# Minibinder variants against a DUF3861 protein

The target is a DUF3861 domain-containing protein from Bacteroidota, possibly a single domain of it. Its site is mostly helical, a hydrophobic surface bordered by lysines and polar residues.

Target sequence: MTEKRAHEYQIDIKHIKDIKGNAGNEQQVNLLFKNHDDIFKIMDMLTEKQLFENPQEARQFVLGLKLLGDVIMRNKQMELFSEMQPAFLNFMHKLKSKVK

Starting binder, 93 residues: SVDDLEEIAEEIQNPRWRRKAQRVIRLMRRLHRLWDEGRTEEAEEVQEELDRAAEILYNILQANKDSPDYRKLEQFILAFIIIFFFSELAHMQ

The two are predicted to dock like this:
Amino acid sequence: MTEKRAHEYQIDIKHIKDIKGNAGNEQQVNLLFKNHDDIFKIMDMLTEKQLFENPQEARQFVLGLKLLGDVIMRNKQMELFSEMQPAFLNFMHKLKSKVK
Amino acid sequence: SVDDLEEIAEEIQNPRWRRKAQRVIRLMRRLHRLWDEGRTEEAEEVQEELDRAAEILYNILQANKDSPDYRKLEQFILAFIIIFFFSELAHMQ
């Protein structure tokens, strides 16, 4: 059953400039996902903790960690993820202590 | 989601570890209810209890690498910490 009490988000990625500096091809993809958390509040709060100097880095970190975490939790039995889990757990353990 | 934690906890065979995991799940649900009701001071008390529970489970995991439940406890703690980290940030003032 799909959870009914979740925020719905859309992530849009658009190619605006290529590696040579020319105009991008304007291709874009829409990524839809549901999440229980207010992700924008999380981005704002992590920015306020000053873990990163650049607020854009905080936003990138939150989004990347959120997406990666969701994929790992849905695919716990995949052997690919089992080898990284001890390191990822240690990382999360330290991260939580740093943003207290 | 907290429902994902229940799935993992049910697979833990060690009854003491499963009970600790189930207690974490109950505390997480209580925490979300307190936030929904705006009971911030009570929520902070539950957050401190969850912080202590996280440390206990982490230490149990590190001391028991030979356990047949090691991987399931590891998965539980990881999922729990990810959910708790984001939930706390989403409810900070």

The binder lays helix 4 across target I42, L65, M73, F88 and M92, with helices 1 and 3 at the edges. All structures and binding outcomes here are predicted rather than measured. Each round edits the baseline, the best design so far, and only an improvement replaces it.

## 1. L89Y

Binder L89, on helix 4, rests against target I42. With L89Y, predicted binding suffers. The tyrosine meets target M45 and hydrogen-bonds to the V99 backbone, but leaves I42, while binder F85 loses target V99. The ring may be too bulky to sit where leucine does.

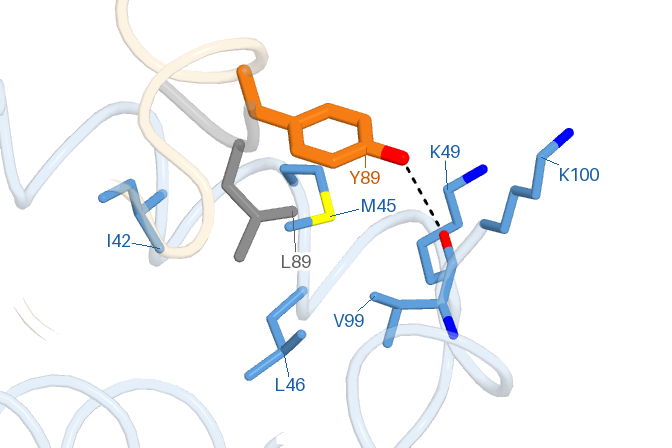
L89Y near target I42, M45 and V99, with the old side chain gray, the new one orange and target residues blue. Throughout, dashed lines are the polar contacts of just the one model drawn; the text follows the consensus of the predictions, so the two can differ.

## 2. A79F

Binder A79, on helix 4, touches target M73. Next to the baseline, the A79F variant is predicted to bind far better. The ring spans target I72, M73 and K76, and binder D4 and E7 gain salt bridges to that lysine. Phenylalanine probably fills space that alanine leaves empty. A79F joins the baseline.

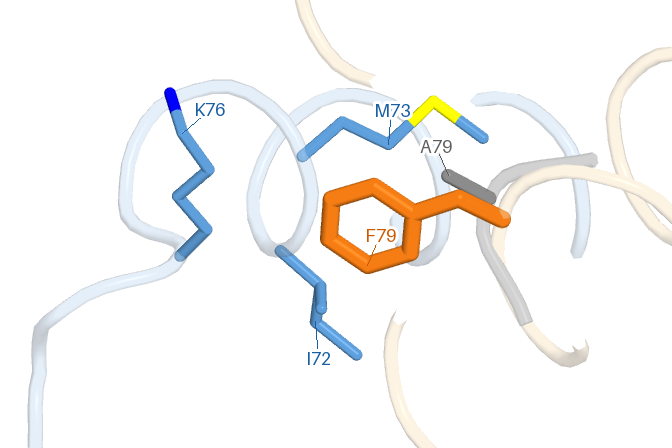
A79F beside target I72, M73 and K76.

## 3. E88D/L89Y

On helix 4, binder E88 forms salt bridges with target K96 and K100, and binder L89 touches target I42. E88D/L89Y greatly weakens predicted affinity. Aspartate holds no steady contact, and tyrosine again trades target I42 for M45 and V99. The drop exceeds that of round 1, so aspartate's shorter reach may add to the cost, though the baselines differ.

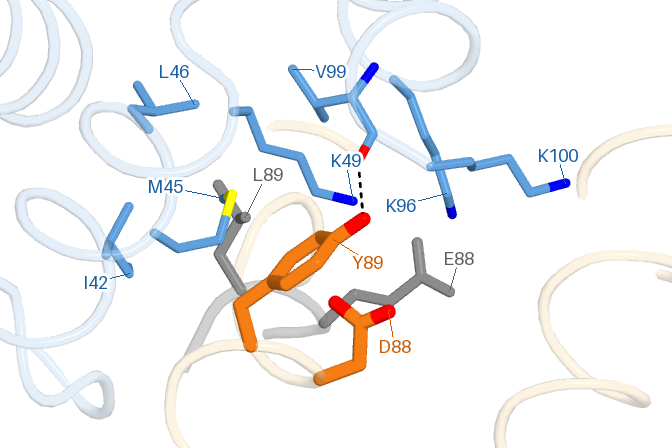
E88D/L89Y with target I42, M45, K96, V99 and K100.

## 4. F79M

Binder F79 covers target I72, M73 and K76. The expected effect of F79M on affinity is detrimental. Methionine keeps only M73, and the salt bridges from binder D4 and E7 disappear. A flexible chain seems a poor substitute for the broad ring, which stays.

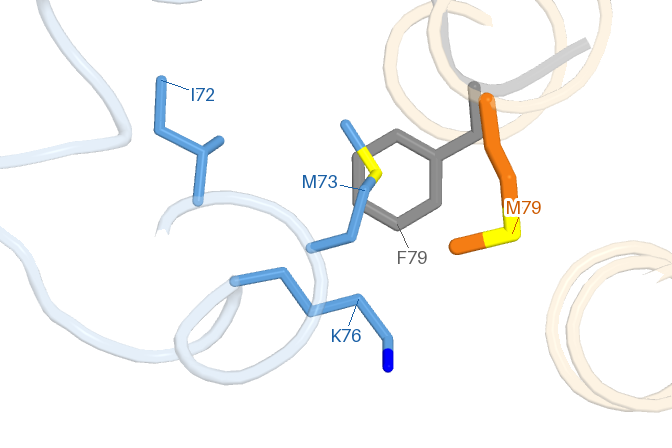
F79M beside target I72, M73 and K76.

## 5. R71M

Binder R71, on helix 4, hydrogen-bonds through its backbone to target Q85. With R71M, modelled binding is essentially unaffected. Methionine keeps the bond, presumably because it needs no particular side chain. The baseline retains arginine.

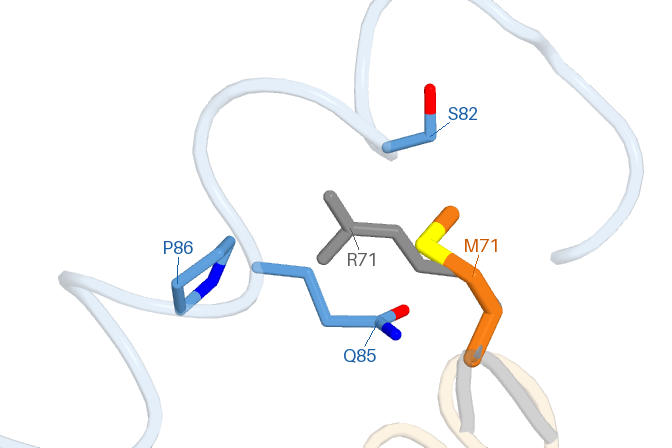
R71M near target S82, Q85 and P86.

## 6. A90L

Binder A90, late in helix 4, sits against target I42. Compared with the baseline, the A90L variant is predicted to bind worse. Leucine keeps I42 and adds packing and a backbone hydrogen bond with target K41, while binder M92 loses its own bond to that lysine. Crowding is possible, but the contacts do not clearly explain the loss.

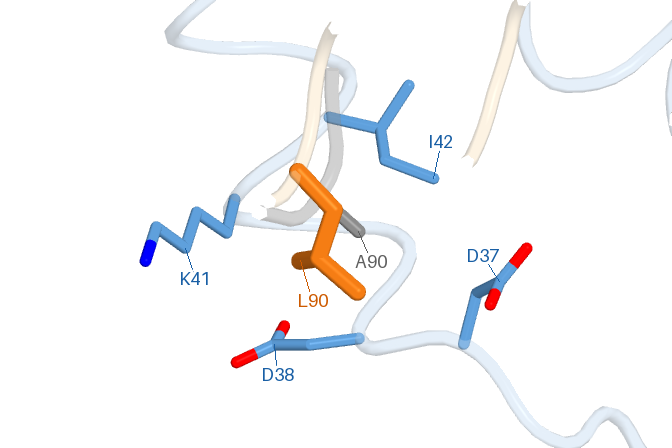
A90L near target D37, K41 and I42.

## 7. E74V/F84D

On helix 4, binder E74 lies against target Q85 and P86, hydrogen-bonding to the former, and binder F84 leans on target K96. E74V/F84D improves predicted affinity. Valine preserves the packing without the hydrogen bond, and aspartate forms a salt bridge with K96. Binder R71 also shifts to target E79 and S82. Better charge pairing may contribute, but neither edit is tested alone. Both join the baseline.

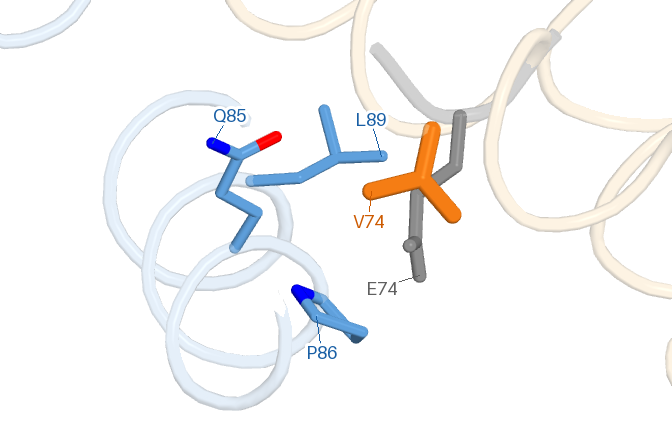
E74V beside target Q85, P86 and L89.

## 8. I81Y

Binder I81, midway along helix 4, contacts target M92 and H93. The computed effect of I81Y on affinity is beneficial. Tyrosine lies against target H93 and K96, and binder Q62 gains a hydrogen bond to target N90. A ring with a polar tip plausibly suits this border of histidine and lysine. I81Y is carried forward.

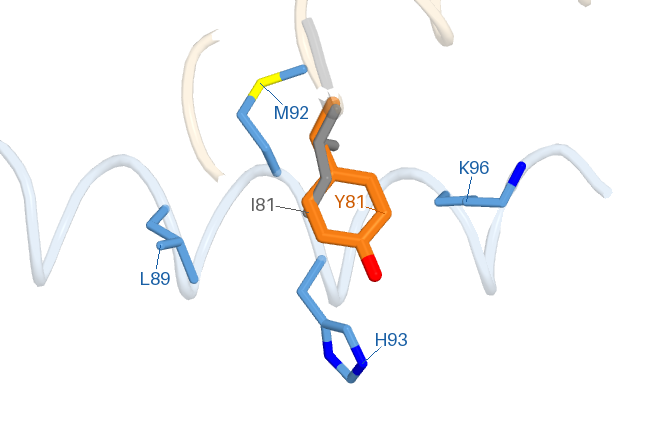
I81Y with target M92, H93 and K96.

## 9. V74M

Binder V74 touches target Q85 and P86. As for V74M, predicted binding is about unchanged. Methionine meets the same residues, suggesting that extra length offers little here. Valine stays.

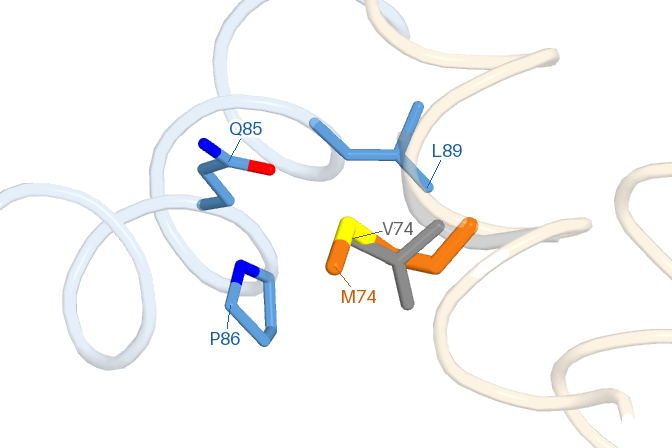
V74M beside target Q85, P86 and L89.

## 10. Q62H/M92Y

Binder Q62, on helix 3, hydrogen-bonds to target N90, while binder M92, in the terminal loop, contacts target M45 and K49. Next to the baseline, Q62H/M92Y is expected to bind worse. Histidine only grazes N90, while tyrosine keeps methionine's partners. Binder F85 and F86 also lose target L46 and I39, respectively. The missing bond or looser packing could be responsible, and the edits' effects cannot be separated.

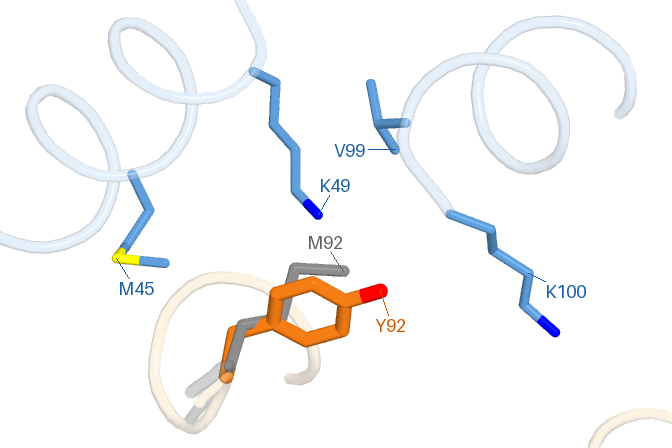
Binder M92Y near target M45 and K49.

## 11. L61Y/Q62N

On helix 3, binder L61 just brushes target L89, and binder Q62 bonds to target N90. L61Y/Q62N leaves predicted affinity about as is. Asparagine has no lasting contact, but tyrosine settles against target L89 and takes over hydrogen bonding to N90. Gain and loss may cancel, and neither edit is kept.

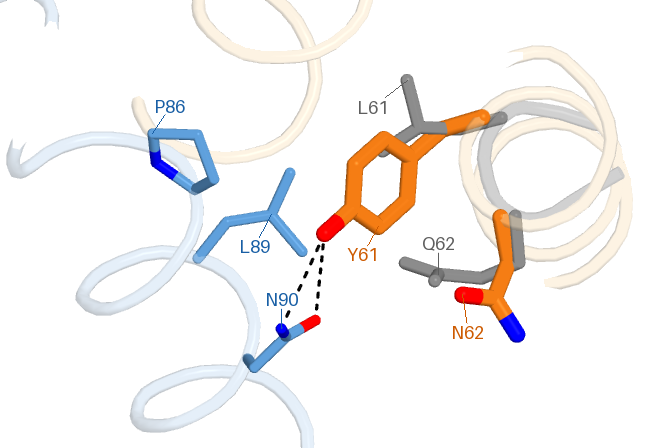
L61Y/Q62N with target P86, L89 and N90.

## 12. F86Y/E88M

Binder F86, on helix 4, nestles among target I39, I42, L65 and K66, and binder E88 pairs with target K96. No real effect on affinity is expected from F86Y/E88M. Tyrosine keeps the packing and hydrogen-bonds to the target backbone at V62 and K66. Methionine gives up the salt bridge but lies along target K96 and K100. These new contacts may offset the lost charge.

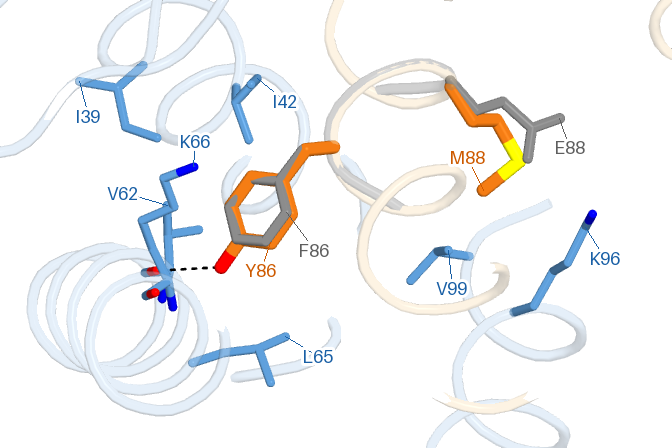
F86Y/E88M with target I39, I42, V62, L65, K66 and K96.

## 13. Y58E/I82V

Binder Y58, on helix 3, contacts target L89 and H93 and hydrogen-bonds to N90. Binder I82, on helix 4, meets target M73, F88 and M92. With Y58E/I82V, computed binding suffers. Glutamate scarcely reaches H93, and valine retains only target M92. Both smaller residues surrender packing, so either could account for the decline.

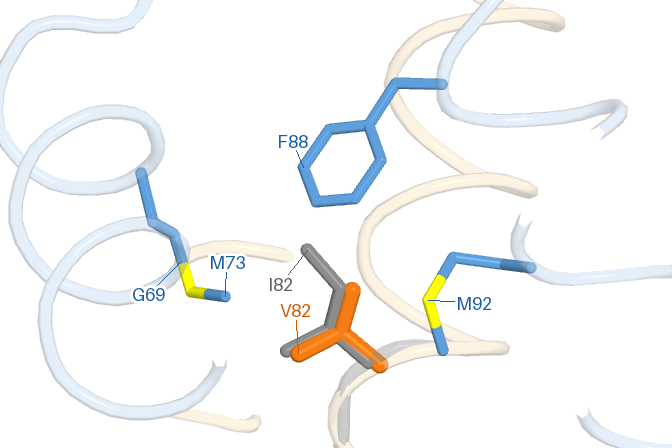
I82V among target M73, F88 and M92.

## 14. F86L

Binder F86 contacts target I39, I42, L65 and K66. Against the baseline, the F86L variant is predicted to bind about equally well. Leucine keeps I42 and K66, while binder I82 picks up target L65 and binder S87 hydrogen-bonds to target D37. Neighbours appear to compensate for the smaller residue. Phenylalanine stays.

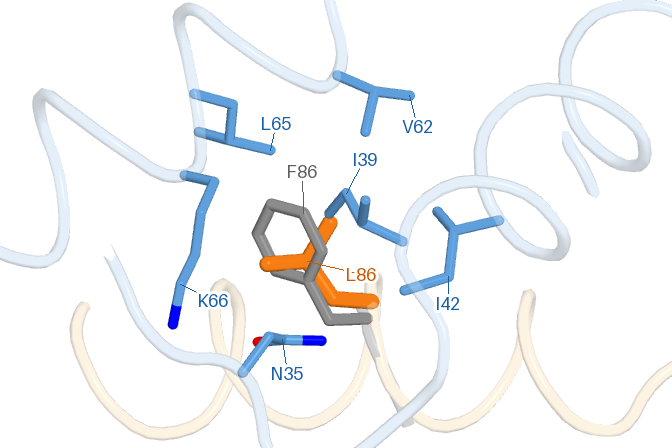
F86L among target I39, I42, L65 and K66.

## 15. I83M

Binder I83, on helix 4, rests on target M73. I83M leaves modelled affinity roughly where it is. Methionine makes only glancing contact with M73, which suggests that this position contributes little.

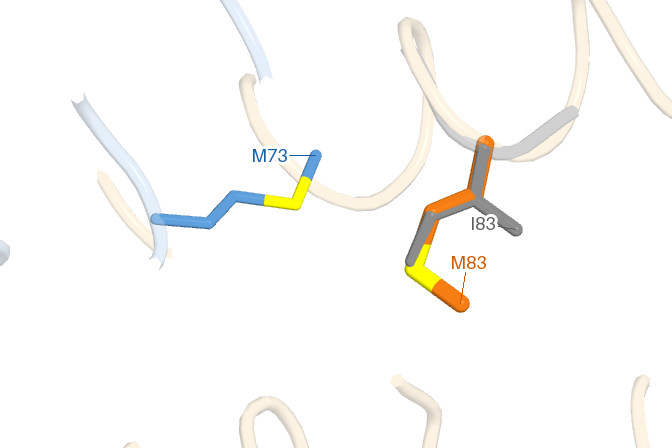
I83M beside target M73.

## 16. R52A

Binder R52, on helix 3, has no stable contact with the target. The expected effect of R52A on affinity is negligible. Alanine makes no contact either, consistent with a position outside the interface.

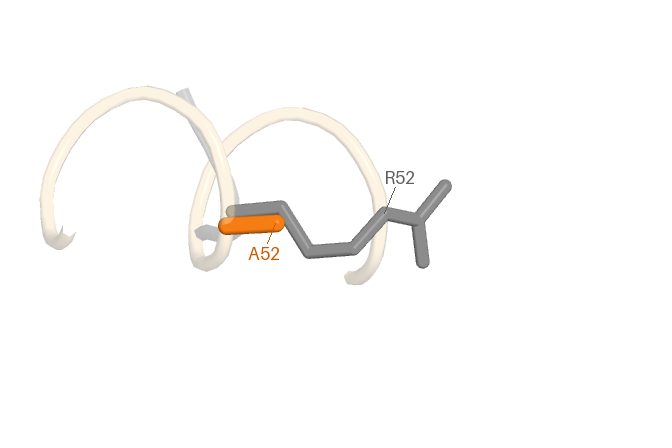
R52A, with no target residue close enough to draw.

## 17. R39E

Binder R39 sits in a loop without persistent target contact. With R39E, predicted binding is essentially unaffected. Glutamate also finds no partner, so the reversed charge is probably too distant to matter.

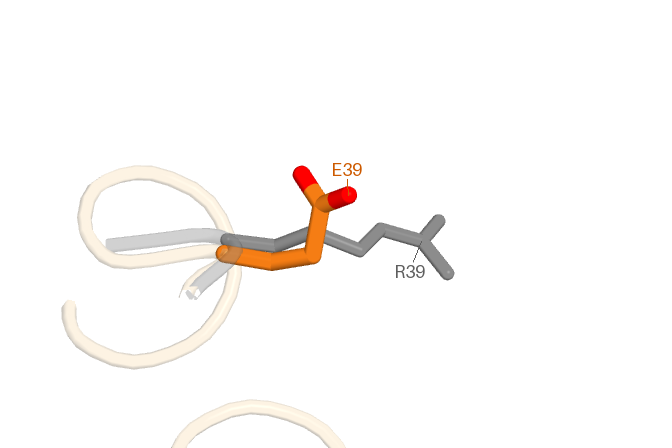
R39E, with no target residue within drawing range.

## What the target wants

The best design carries E74V/A79F/I81Y/F84D. It is predicted to bind far better than the start, with a confidently modelled interface.

Final sequence: SVDDLEEIAEEIQNPRWRRKAQRVIRLMRRLHRLWDEGRTEEAEEVQEELDRAAEILYNILQANKDSPDYRKLVQFILFFYIIDFFSELAHMQ

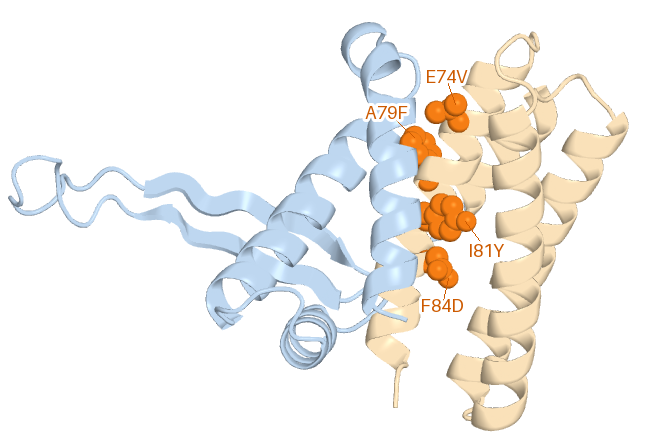
The final complex, with the target pale blue, the binder pale orange and side chains that differ from the start as orange spheres.

The predictions favor a hydrophobic face on helix 4, where binder L78, I82, F85 and F86 cover the centre of the site. The clearest gains come from aromatic residues: phenylalanine at binder position 79, against target I72, M73 and K76, and tyrosine at 81, against target H93 and K96. Binder position 86 also accepts leucine, and 74 takes valine or methionine.

Around that face, the favored design places acids within reach of lysines, with binder D4 and E7 at target K76 and binder D51, D84 and E88 at target K96. It also hydrogen-bonds to target N90 through binder Y58 and Q62.

In the binder, the predictions argue against alanine or methionine at 79, tyrosine at 89 and leucine at 90. They also disfavor E88D/L89Y, Q62H/M92Y and Y58E/I82V as pairs, and show no benefit from the charge edits away from the interface.